Interviewer: What chemical problem does this site on D-aminoacyl-tRNA deacylase from Aromatoleum aromaticum pose?

Designer: Its strands, loops and helices mix greasy side chains with polar groups. A binder must displace water from both, while compensating for the hydrogen bonds that water supplied. All structures and binding effects here are computed, not measured.

Interviewer: The target sequence is MLALVQRVCEARVVVEGEVVGRIGRGLLVFLCAERGDTEAEGERLLVKLLKLRIFADAQGRMNRSVQDVGGGLLIVSQFTLAADASGGNRPSFSGAAAPADGLRLYEVFVRGARALHPEVESGQFGADMQVHLVNDGPVTVPLRIVPTALPV

The starting design, a 74-residue minibinder, is GRKYVVNFAAADPDDNSPVLKPSAEVEMPSDELTLSGTFEFAGRTFSLSVRVKRLPDDPNGRRRTTQDIELTGF

Each variant is made from and compared with the parent, the best binder so far. What does Q67V do?

Designer: Binder Q67 sits in strand 5, and its contacts are unknown because the starting design has no reliable placement on the target. Predicted affinity decreases. Valine generally suits strands, but this variant also fails to settle.

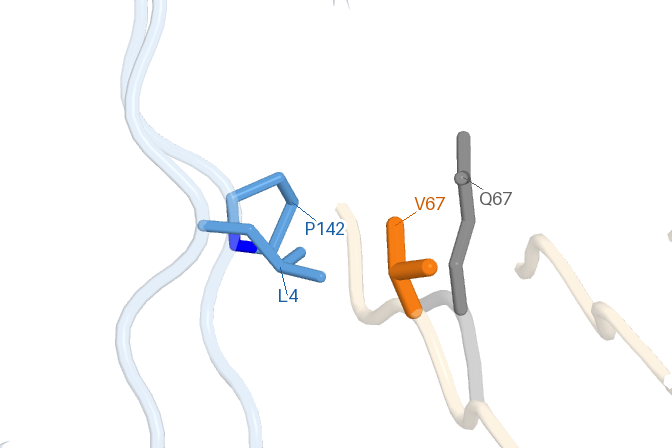
Q67V near target L4 and P142, with the parent laid onto the variant's pose, the old side chain gray, the new one orange and target residues blue. Here and below, any dashes link polar atoms that lie close in one sampled model; the description keeps to bonds found in a majority of the models.

Interviewer: And Q67M with D68L?

Designer: These replace two polar strand 5 residues, neither with known partners, with hydrophobic ones. Again predicted affinity decreases. The placement stays uncertain, so contacts cannot explain why.

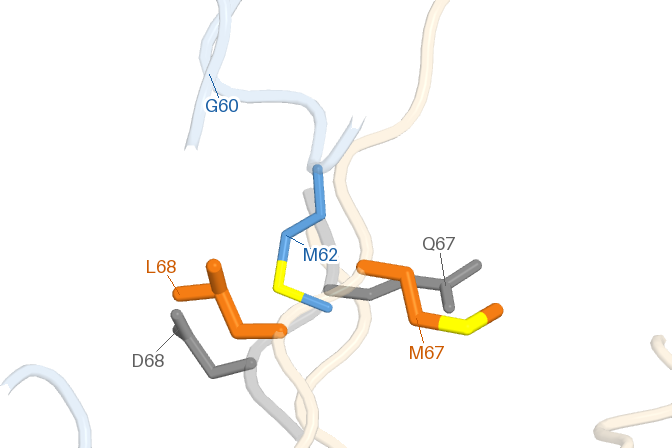
Q67M and D68L near target G60 and M62, with the parent laid onto the variant's pose.

Interviewer: What about R63L?

Designer: It removes a positive charge from a binder loop with no assignable contacts. The result is a decrease in predicted affinity, with no dependable complex to interpret.

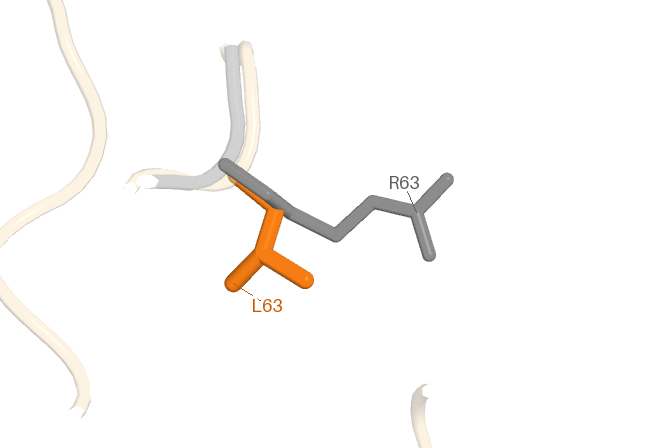
R63L, with the parent laid onto the variant's pose and no target residue close enough to draw.

Interviewer: How do F8Y and F39S fare together?

Designer: Binder F8 is in a loop and F39 in strand 3, their partners still undefined. Predicted affinity is about unchanged, so the parent stays. The new serine rests against target F93, while the tyrosine finds no consistent partner.

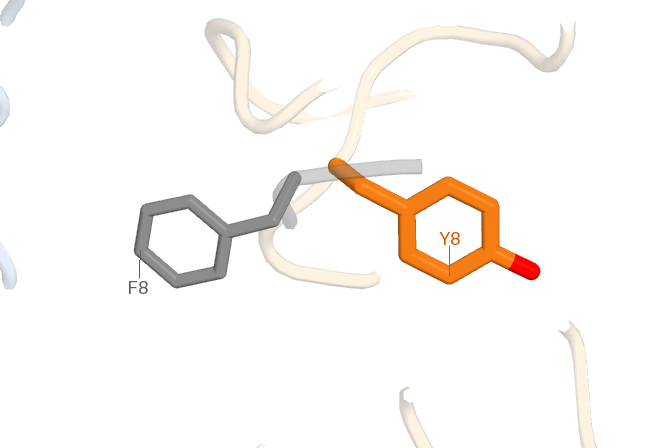
F8Y, with the parent laid onto the variant's pose and no target residue within drawing range.

Interviewer: What follows from L20P with F41Y?

Designer: Proline restricts a binder loop and tyrosine adds a hydroxyl in strand 3, at positions with unknown contacts. Predicted affinity decreases. Without a trustworthy pose, the cause remains open.

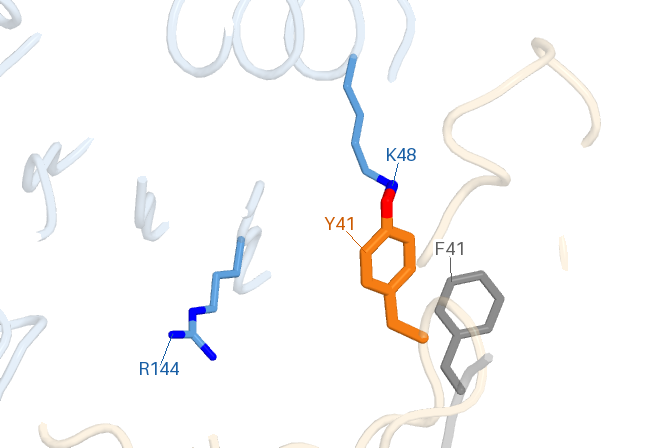
F41Y near target K48 and R144, with the parent laid onto the variant's pose.

Interviewer: And R64E with L71F?

Designer: One reverses a loop charge and the other puts an aromatic ring in strand 5, where neither old residue has established contacts. This pair decreases predicted affinity. Docking remains unresolved, and the starting design is still the parent.

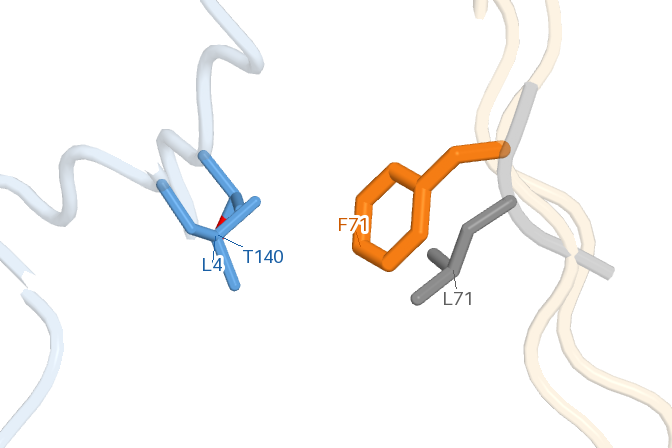
L71F near target L4 and T140, with the parent laid onto the variant's pose.

Interviewer: What about E70K with L71Y?

Designer: These strand 5 neighbours also lack defined partners in the parent. Predicted affinity increases greatly, and both substitutions are carried forward. Binder K70 lies against target Q130. Binder Y71 packs against target Q78, M129 and V131, hydrogen-bonds to the backbone of S77, and pairs its own backbone with M129. A ring that fills space while satisfying a polar group plausibly anchors the strand, although this variant cannot divide the credit between the substitutions.

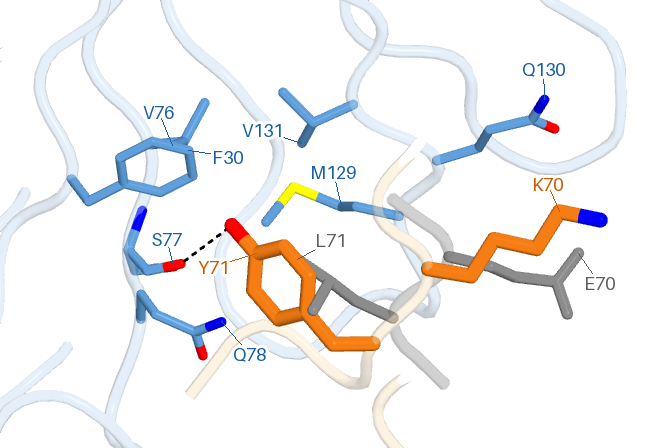
L71Y and E70K with target F30, V76, S77, Q78, M129, Q130 and V131.

Interviewer: From that parent, what do F46H and Y71F do?

Designer: Binder F46, in strand 4, touches target F79, and binder Y71 makes that bond to target S77. Predicted affinity decreases. Histidine still touches F79. Phenylalanine keeps the tyrosine's packing and backbone pairing and adds target F30 and V76, but loses the S77 bond. The missing hydroxyl may be responsible, though the more polar histidine could contribute.

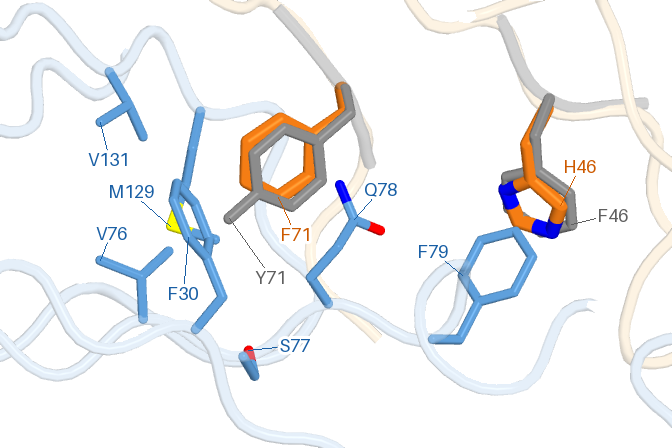
Y71F and F46H with target F30, V76, S77, Q78, F79, M129 and V131.

Interviewer: How does R63Q compare?

Designer: Binder R63 only grazes target N135, G137 and P138 from its loop. There is a decrease in predicted affinity. Glutamine grazes the same residues, but neighbouring binder R62 loses its salt bridge to target D136, suggesting an indirect cost through the loop's arrangement.

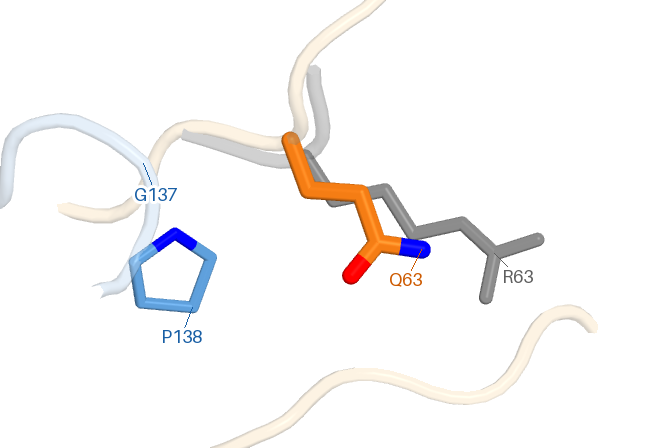
R63Q beside target G137 and P138.

Interviewer: What happens with D68W?

Designer: Binder D68, in strand 5, touches and hydrogen-bonds to target Q130. Predicted affinity increases, and this variant becomes the parent. Tryptophan gives up those contacts and lies against target H132. Its broad ring probably buries enough surface to outweigh a hydrogen bond that water could also provide.

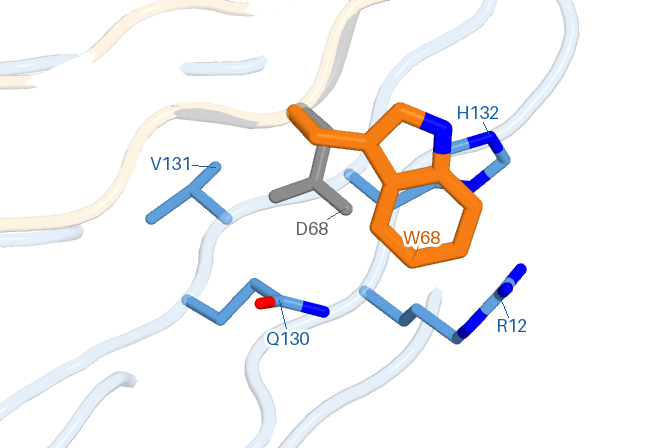
D68W with target R12, Q130, V131 and H132.

Interviewer: And P18D?

Designer: Binder P18, in a loop, just brushes target N89. With aspartate, predicted affinity decreases. It makes glancing contact with target N89, R90 and P91, and binder F74 gains a backbone bond to target F79. These contacts do not explain the loss, though giving up proline's rigidity might.

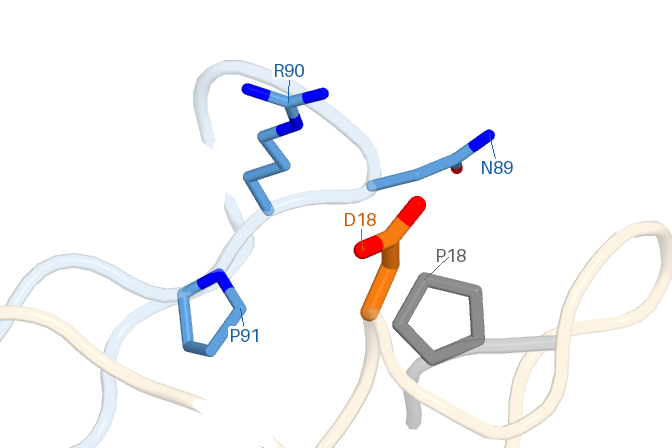
P18D beside target N89, R90 and P91.

Interviewer: What about P22W with Q67W?

Designer: Binder loop residue P22 sits against target L4 and L81, while binder Q67 touches target L133 and pairs with its backbone. Predicted affinity decreases sharply. W67 keeps both interactions, but W22 has no stable partner. Despite some new packing elsewhere, binder V5, N7 and F8 lose contacts with target P138, Q6 and F30, respectively. Bulk at position 22 may disturb the fit, but neither substitution is tested alone.

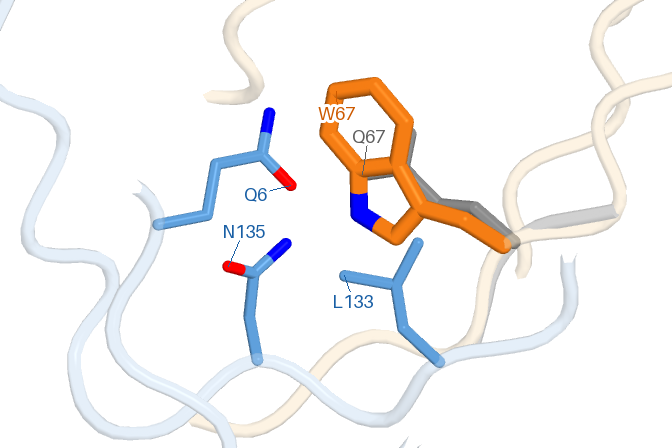
Q67W with target Q6, L133 and N135.

Interviewer: What does F74E do?

Designer: Binder F74, at the chain's end, nestles against target F79, P99, F125 and G126. The decrease in predicted affinity is large, and the binder no longer docks reliably. A carboxylate is probably too costly to strip of water in this nonpolar patch.

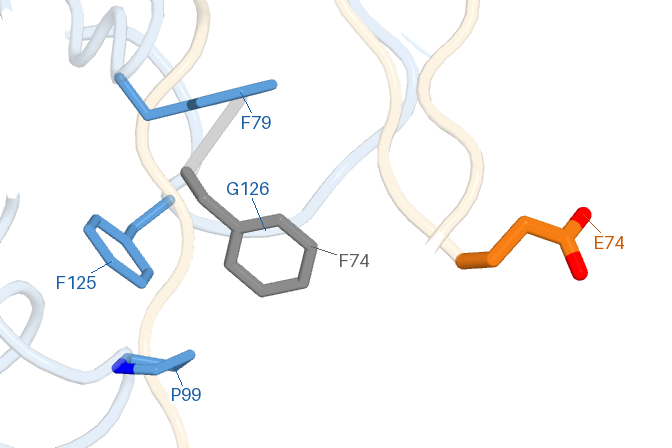
F74E laid onto the parent's pose, with target F79, P99, F125 and G126.

Interviewer: And F74S?

Designer: This replaces the ring on that same patch with a small, neutral, polar group. Predicted affinity again decreases steeply, and the pose becomes uncertain. Charge is therefore unlikely to be the whole problem, since lost hydrophobic burial would explain both results.

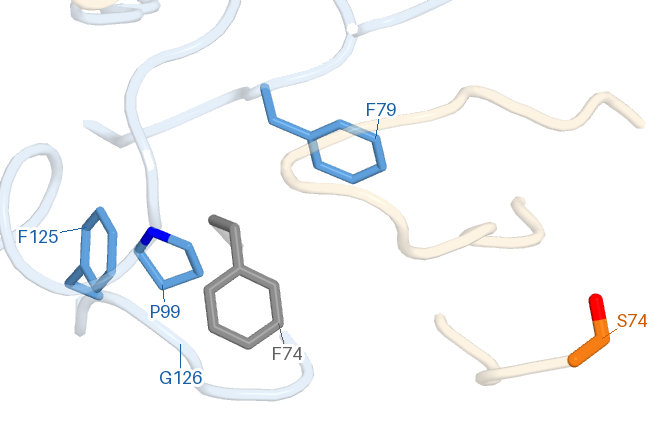
F74S laid onto the parent's pose, with target F79, P99, F125 and G126.

Interviewer: How does I69L fare?

Designer: Binder I69, in strand 5, touches target F30 and pairs with the backbone of V131. Moving the side chain's branch decreases predicted affinity. Leucine keeps both interactions, but binder F8, L20 and F41 lose target L4, A83 and F93, respectively. Binder F41 reaches target P99 and binder F74 gains backbone bonds, apparently too little to offset the shifted packing.

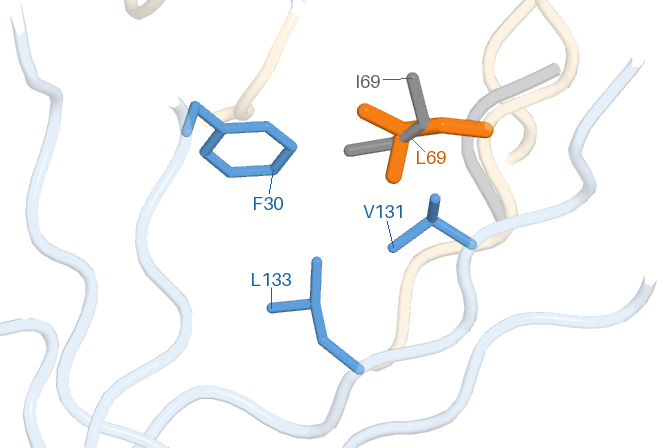
I69L with target F30, V131 and L133.

Interviewer: What about Y71M?

Designer: The binder's tyrosine bonds to target S77 and packs among Q78, M129 and V131. Predicted affinity decreases greatly. Methionine retains only the Q78 packing and the backbone bond to M129, while binder F8 loses target L4. This single substitution supports tyrosine's importance, probably for both its ring and its hydroxyl.

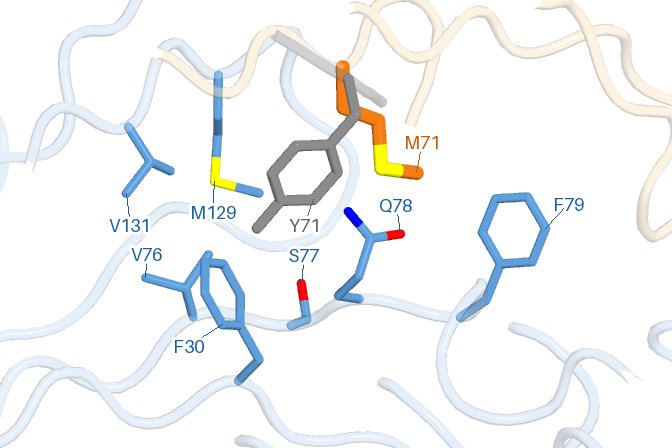
Y71M with target F30, V76, S77, Q78, F79, M129 and V131.

Interviewer: And F8W?

Designer: In this parent, binder F8 fits against target L4, F30, Q78 and L81. The bigger ring brings a large decrease in predicted affinity. It keeps only Q78 and L81, and contacts shift elsewhere, with binder T65 losing a bond to target N135 as binder Q67 gains one. Tryptophan may be too bulky to seat fully.

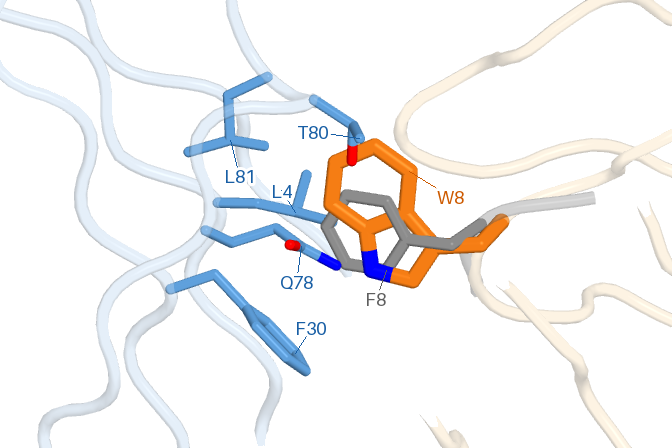
F8W with target L4, F30, Q78, T80 and L81.

Interviewer: What happens with R64L and F74Q?

Designer: Binder loop residue R64 skims target C9, N135 and G137, while binder F74 covers the patch around target F79 and F125. Predicted affinity decreases sharply, leaving no reliable placement. Glutamine's polarity is the likelier cause, given the other polar replacements there, but R64L may contribute.

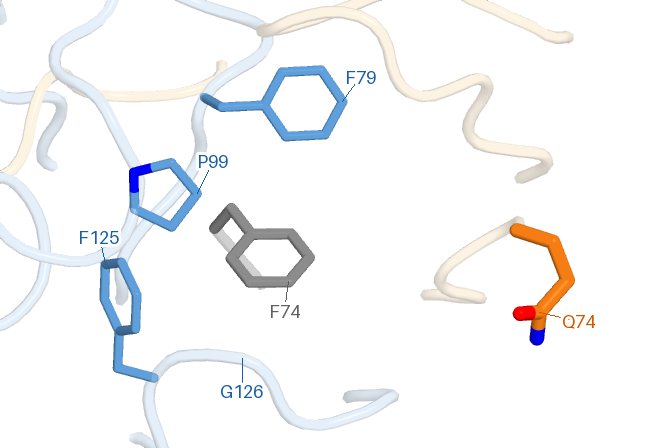
F74Q laid onto the parent's pose, with target F79, P99, F125 and G126.

Interviewer: And F74I?

Designer: A branched hydrocarbon replaces the ring that touches target F79, P99, F125 and G126. Predicted affinity holds roughly steady, and the parent is retained. Isoleucine contacts just F79 and F125, suggesting that nonpolar cover for those two matters more than aromaticity.

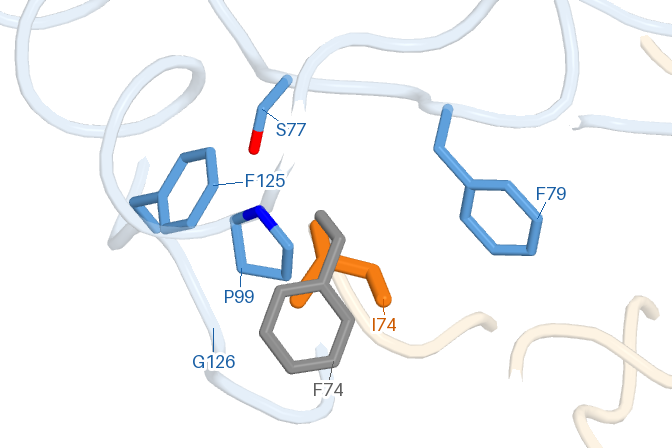
F74I with target S77, F79, P99, F125 and G126.

Interviewer: Which design is best overall?

Designer: The one carrying D68W, E70K and L71Y. Its predicted affinity is far above the starting design's, and its interface is modelled with confidence. Its sequence is GRKYVVNFAAADPDDNSPVLKPSAEVEMPSDELTLSGTFEFAGRTFSLSVRVKRLPDDPNGRRRTTQWIKYTGF

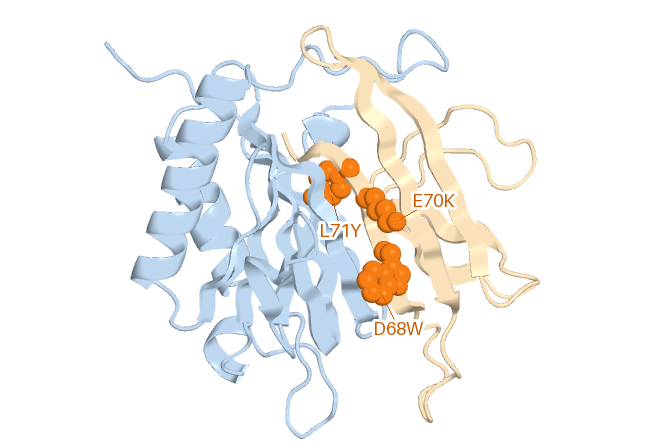
The whole final complex, with the target pale blue, the binder pale orange and side chains that differ from the start as orange spheres.

Interviewer: So what does this target want from a binder?

Designer: The predictions favor a strand that pairs with the target's backbone, joining binder T65, Q67, I69 and Y71 to target N135, L133, V131 and M129, respectively. Along it they favor tyrosine at 71, combining packing with a bond to target S77, tryptophan at 68 against target H132, and isoleucine over leucine at 69. Lysine at 70 accompanies the tyrosine, but its own contribution is untested.

Around that strand, they favor a sizeable hydrophobic side chain at binder position 74, phenylalanine over tryptophan at 8, and a loop that preserves the salt bridge from binder R62 to target D136. They also support keeping binder P18 and, less certainly, P22. They disfavor polar residues at 74, replacing the tyrosine at 71, and extra bulk where the binder already fits against target L4 and L81.